User: The target is a PTS EIIB type-4 domain-containing protein from Bacillota.

Target sequence: MIMTLRIDERLIHGQVIATWLKSLSISHIIVANDAAAKDEVLQKTLKMVLPPEQKCLMKGVEDAIRILRDPRCDDMRILLVTANPADAYSLVKSVKGIPEVNLANYGSITKAKVQGKVTVSGMVYLDSEDIEATNALIGTGIPVFTQKTPSDPKKKLTHIS

Starting nanobody, numbered sequentially like the target: QVQLVESGGGLVQAGGSLRLSCAASGATSGIIQMTWFRQAPGKEREFVAAVLWFEPGATYLPSVKGRFTISRDNAKNTVYLQMSSLKPEDTAVYYCGGKVISSSNPGKYTSYWGQGTQVTVSS

Predicted starting complex, target first:
């Protein structure tokens, strides 16, 4: 089953993701990102960040959707990861059983382009297109929140004006 | 809009050492991975080593593992390749590559390449 959907523009973010893996007893990480799915060097290097023996699949968005519809996923504990709110929306619309979305880390790598961005947290910055995609995601009725570590409180997101 | 400039190549005897540098400039805030490739005359470009920009992860071509070390200095926007125990088969033009996250299309990465630096290992 899918334990959570994480939006993280780095995809695999070091010690933070290791904490989530332990807290949720994750058996499999599924990364849904078209660019990463085509880049073997990036995949190999990102997997070196993970704990030994952590299973991780890096697939395009459409391939991830097909995998997640397979009933064999019901016996897994899945951390689903994507890079942006638009791909998260596509996943939520196409995959049943996503319980929540953590908008964890987005827009911070390109902080020099903060003009016109809304700051959601110290790790989340949204431009107008990101706001539209995030509001579409919220509009599905799925709980959307920010939470840095499992011990931090969830900050629920509502429609962003 | 990222520029990559390699330096540190040259002629060296077999068994010798060289340190390559690749300085990144321009819109560098989105760099997520830096890579070294090499290309010998008449051969296809070959992956050598890669390092993540924000994490300790690194990967190597098996034939250079233990002889080459990739490292980075984020304050200088520079990646290094320390080459030791050099062999004539290491002779190539060495290229620096960068994967940069797109701020306008976050599901995509843009690849940038340097002009290369020649490494020649004589027997």

All structures and outcomes here are model predictions, and real binding may differ.

What do V51Y in CDR2 and G107T in CDR3 do?

Model: Predicted affinity falls sharply. V51 grazes target T45, and G107 lies beside target N33, A35 and N84. The variant has no reliable pose, so crowding by either larger side chain is only a guess.

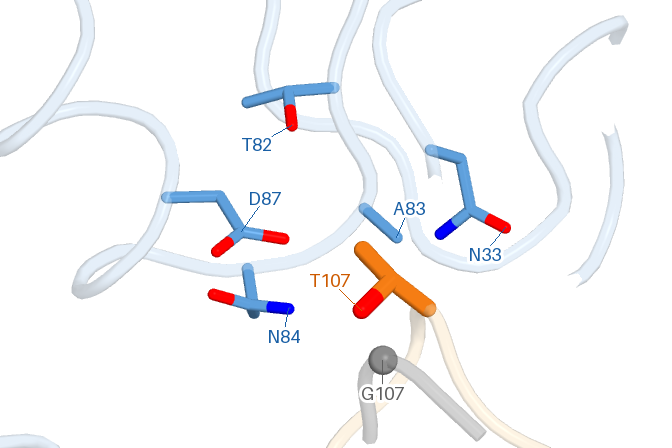
G107T overlaid on the earlier pose near target N33, A83 and N84, with old side chains gray, new ones orange and target residues blue. Throughout, dashed lines are the polar contacts of just the one model drawn; a bond that most other predictions lack is treated as absent in the text.

User: What about G30K in CDR1 with L52F in CDR2?

Model: The pair is predicted to destabilize the complex severely. G30 only brushes target I109, but L52 rests against helical target residues T45 and L46. A rigid ring may fit poorly there, though no dependable pose emerges to show it.

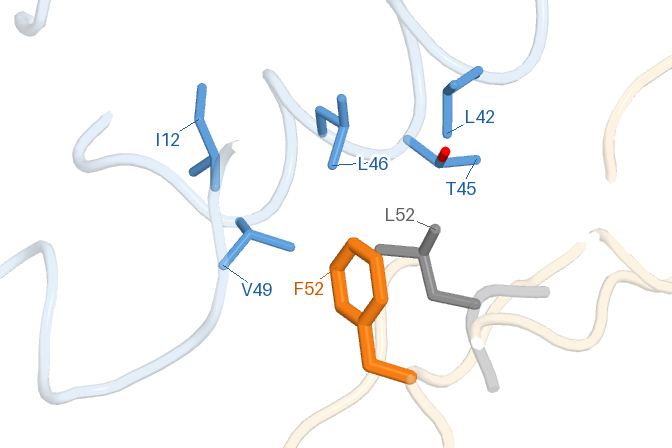
L52F beside target L42, T45 and L46.

User: How do I32L in CDR1 and Y109F in CDR3 fare?

Model: Predicted affinity rises, and this becomes the baseline. Both positions still touch target L42, and F109 retains target A35. Shedding a hydroxyl may suit this nonpolar patch, but the contacts show no clear cause, and binder T59 even loses its packing against target T45.

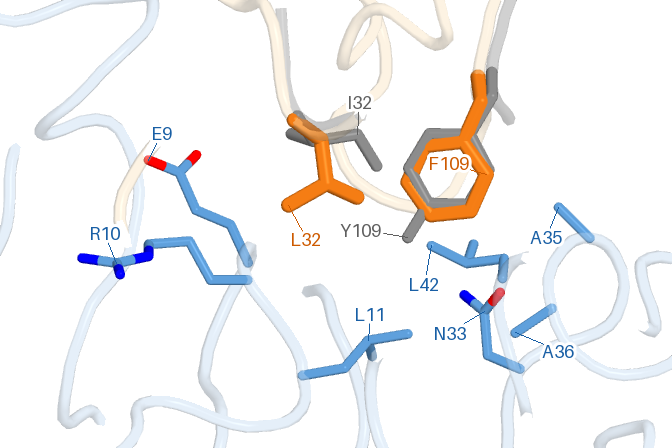
Y109F and I32L around target A35 and L42.

User: And K99L with S103R, both in CDR3?

Model: They are predicted to be highly damaging. K99 forms a salt bridge with target D39, which leucine cannot do, while S103 lies against target T110. Losing the charge pair is a plausible cause, but the variant's placement is too uncertain to clear the arginine.

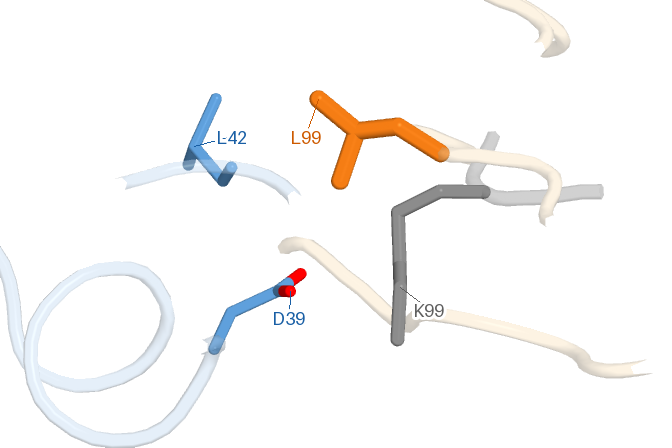
K99L near target D39 and L42.

User: What happens with S103N and F109V?

Model: The variant underperforms badly in silico. N103 only skims target T110 and K111. V109 keeps target A35 but loses L42, probably being too short to span both. Binder G107 also loses its backbone hydrogen bond to target N33.

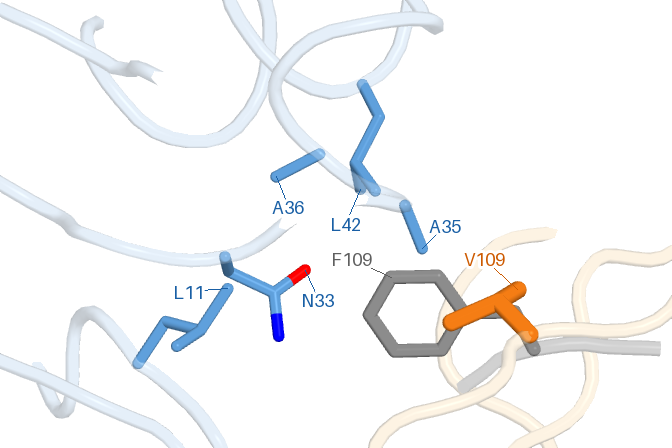
F109V near target A35 and L42.

User: Suppose L32I is combined with T59I in CDR2?

Model: The pair is predicted to be tolerated, with no real gain, so the baseline stays. I32 loosens the contact with target L42. I59 keeps target K44 and trades a hydrogen bond to T45 for packing against T45 and M48, which may compensate.

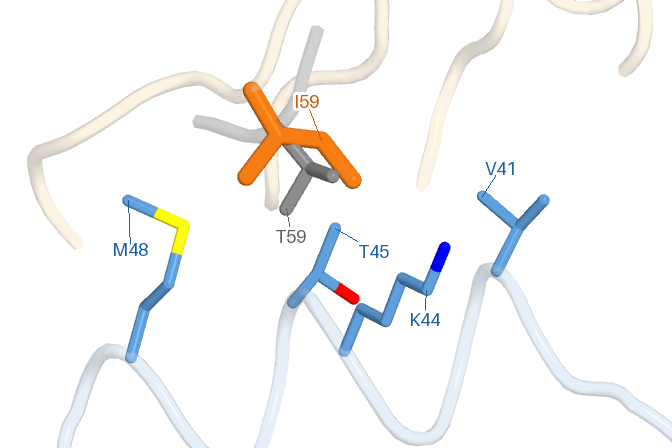
T59I among target K44, T45 and M48.

User: What about T59K with G107T?

Model: Predicted affinity decreases steeply. K59 leaves target K44 and T45 for M48, perhaps repelled by K44. T107 touches target N84 but lacks glycine's backbone hydrogen bond to target N33. Both variants containing G107T fare badly, suggesting this loop needs glycine's compactness or flexibility, though neither isolates it.

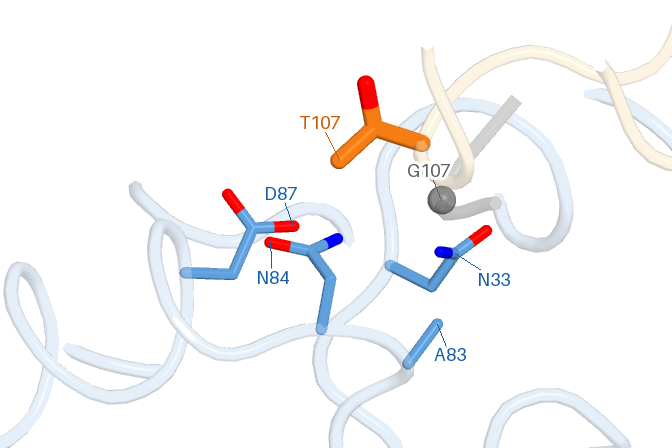
G107T near target N33 and N84.

User: How about A58T in CDR2 with F109M?

Model: These are predicted to stabilize the complex, and both enter the baseline. T58 adds only a faint contact with target T45, alongside M48. M109 still spans target A35 and L42, where its flexible chain may fit well. Elsewhere, binder E55 gains target H13 while binder T59 loses its hydrogen bond, so the source of the benefit is unclear.

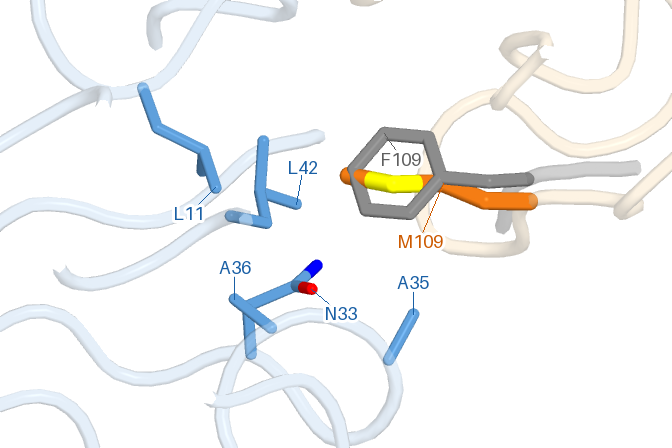
F109M beside target A35 and L42.

User: What comes of S29D in CDR1 and L52R?

Model: Predicted affinity falls a long way, and no credible pose remains. S29 has only glancing contact with target I109 and T110. Arginine puts a long, charged chain where leucine meets target T45 and L46, which probably suits that surface poorly.

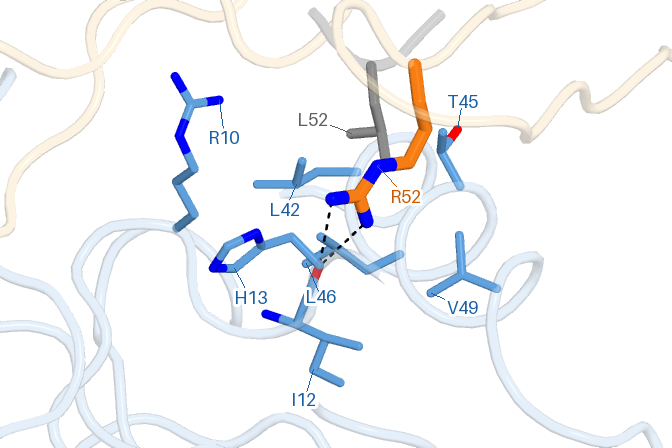
L52R near target L42, T45 and L46.

User: And G30D with G57F in CDR2?

Model: This variant underperforms in silico. D30 reaches target T110, and F57 turns light contacts with target M48 and V49 into real packing, while binder E55 loses target H13. The added contacts don't explain the decline; losing two glycines may strain the loops.

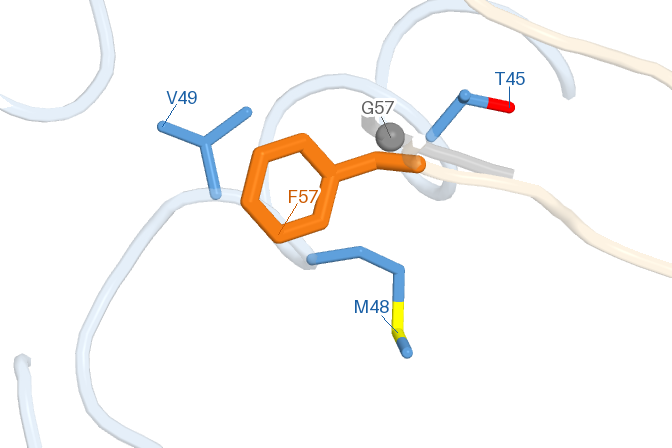
G57F beside target M48 and V49.

User: What do V51T and the CDR3 replacement I101W bring?

Model: Predicted affinity is essentially unchanged, and the baseline stands. T51 loses valine's slight contact with target T45. W101 leaves target T110, lies against N33, A83 and I109, and hydrogen bonds to the E9 backbone. There seems to be room for a large ring, without a net benefit in this pairing.

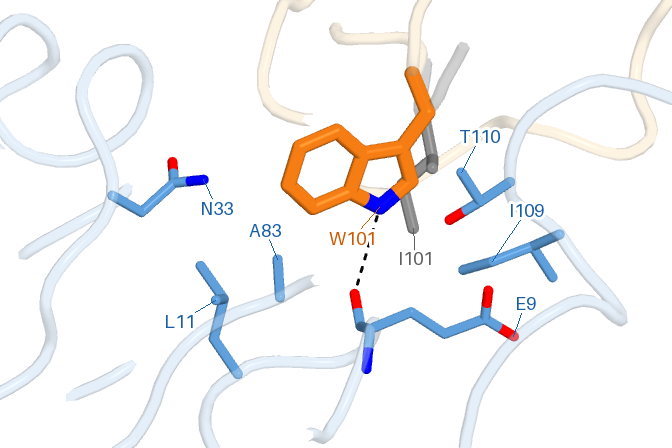
I101W among target E9, N33, A83 and I109.

User: How do G30H and S103T do?

Model: Predicted affinity decreases. H30 settles against target I109 and K113, where glycine hardly touches I109. T103 swaps weak contacts with target T110 and K111 for an equally weak one with D127. The contacts offer no clear explanation.

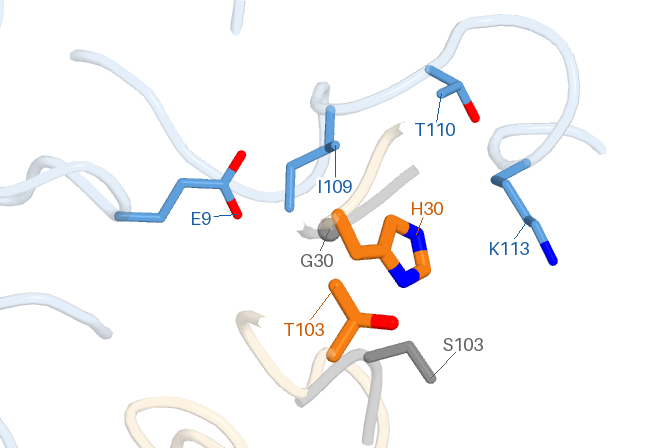
G30H and S103T near target I109, T110 and K113.

User: What about S103G with M109R?

Model: They are predicted to destabilize the complex strongly. G103 remains at the fringe by target T110. R109 keeps target A35 and hydrogen bonds to the target E9 backbone, but both it and binder L32 lose target L42. As with valine, the decline accompanies lost L42 contact, suggesting a hydrogen bond cannot replace that nonpolar cover.

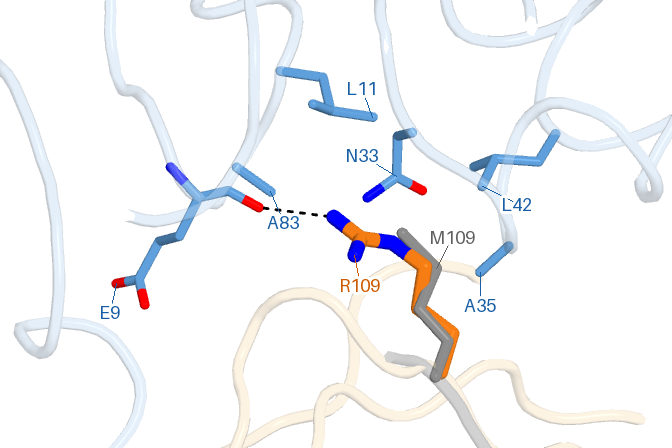
M109R near target E9, A35 and L42.

User: And S29R with Q33L, both in CDR1?

Model: The pair is predicted to be advantageous and becomes the baseline. R29 goes beyond serine's light contacts to hydrogen bond with the backbone of target S108 and I109, despite the like charge of target K113 nearby. L33 keeps target L42 and exchanges a hydrogen bond to T45 for packing. Binder E55 also gains a salt bridge to target R10, and binder T59 and N105 gain hydrogen bonds to target T45 and N84, respectively. Either replacement could be responsible.

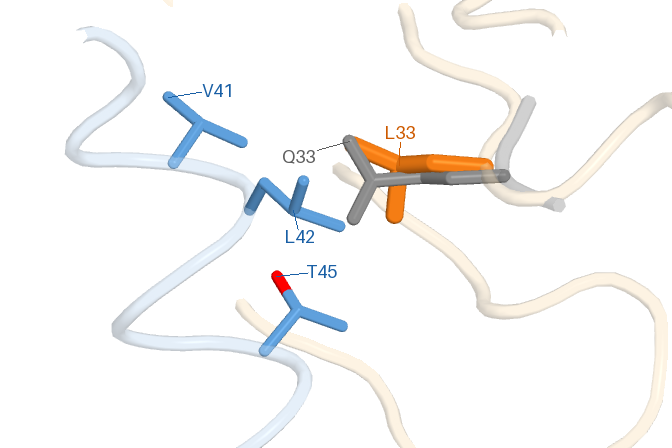
Q33L beside target V41, L42 and T45.

User: What follows from R29M and L52D?

Model: Predicted affinity falls drastically, leaving no trustworthy pose. Methionine cannot make arginine's side-chain hydrogen bonds, and aspartate brings charge to the site facing target T45 and L46. Every variant replacing L52 loses its pose, suggesting that both leucine's shape and its nonpolar character matter, though each carries a second replacement.

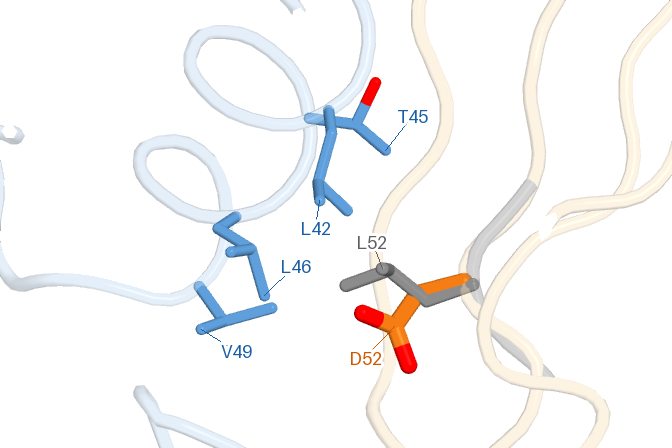
L52D overlaid on the earlier pose near target T45 and L46.

User: How about E55T in CDR2 and P106Y in CDR3?

Model: Together they are predicted to be damaging. T55 gives up the salt bridge to target R10 for a hydrogen bond to the target G14 backbone. The binder's proline rests on target Y106, whereas the new tyrosine meets target E129 and bonds to target N84 through its backbone. Binder N105 and G107 lose their hydrogen bonds, so loop rearrangement may contribute.

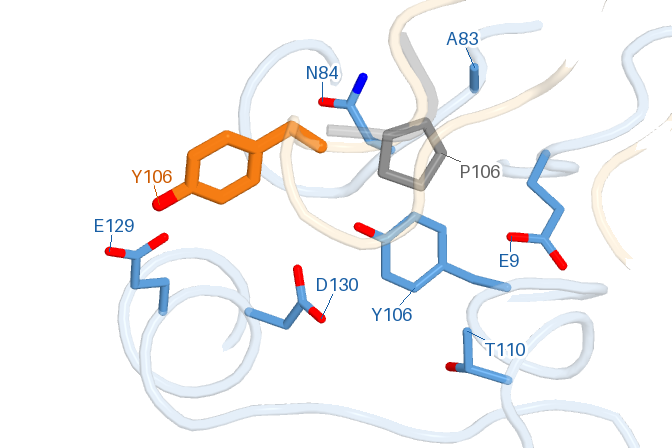
Binder P106Y near target N84, Y106 and E129.

User: What do E55D and M109F do?

Model: They are predicted to be tolerated, leaving the baseline in place. D55 preserves the salt bridge to target R10, adding a hydrogen bond to the G14 backbone and contact with V49. F109 covers target A35 and L42 as methionine does. Both retain the essential chemistry, which may explain the even result.

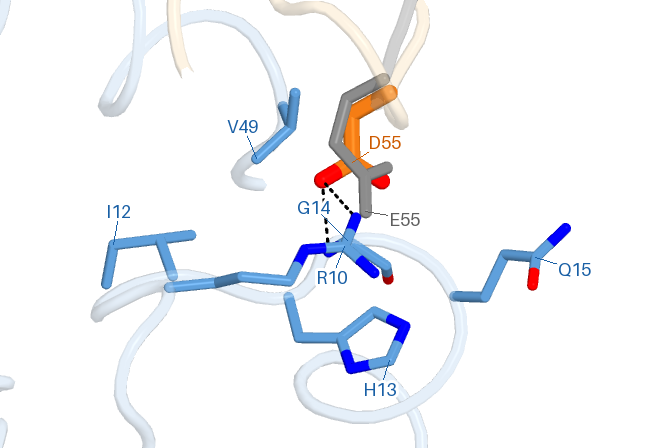
E55D near target R10, G14 and V49.

User: Which design is best overall, and what does this target want?

Model: The best carries S29R, I32L, Q33L, A58T and Y109M. It far outperforms the start in silico, with a confidently predicted interface.

Its sequence: QVQLVESGGGLVQAGGSLRLSCAASGATRGILLMTWFRQAPGKEREFVAAVLWFEPGTTYLPSVKGRFTISRDNAKNTVYLQMSSLKPEDTAVYYCGGKVISSSNPGKMTSYWGQGTQVTVSS

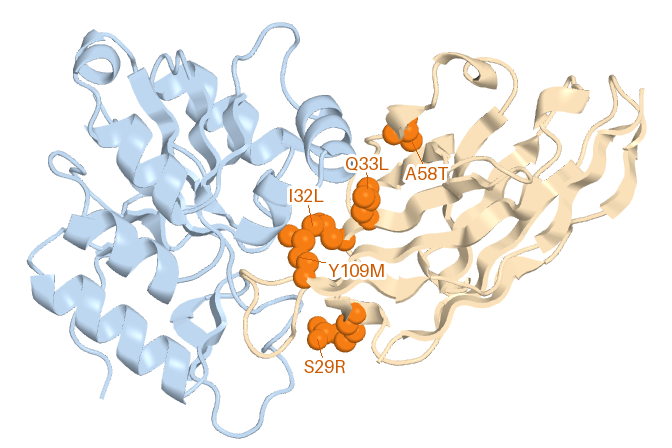
The final complex, with the target pale blue, the binder pale orange and side chains differing from the start as orange spheres.

The predictions favor nonpolar cover of the target's helical face. Binder L32, L33 and M109 surround target L42, L52 meets target T45 and L46, and framework F47 meets target V41. Position 109 appears to need a hydrophobic chain spanning target A35 and L42, such as methionine or phenylalanine, while 59 accepts threonine or isoleucine.

Around this core, they favor K99 opposite target D39, an acidic residue at 55 opposite target R10, and R29 reaching the backbone of target S108 and I109. Binder F54 rests against target R10 and I109, and binder N105, P106 and G107 hold CDR3 against target N84, Y106 and N33.

Since replacements come in pairs, the cautions are inferences: avoid replacing L52 or G107, enlarging G30, removing either salt bridge, placing lysine at 59, or putting a short or charged side chain at 109.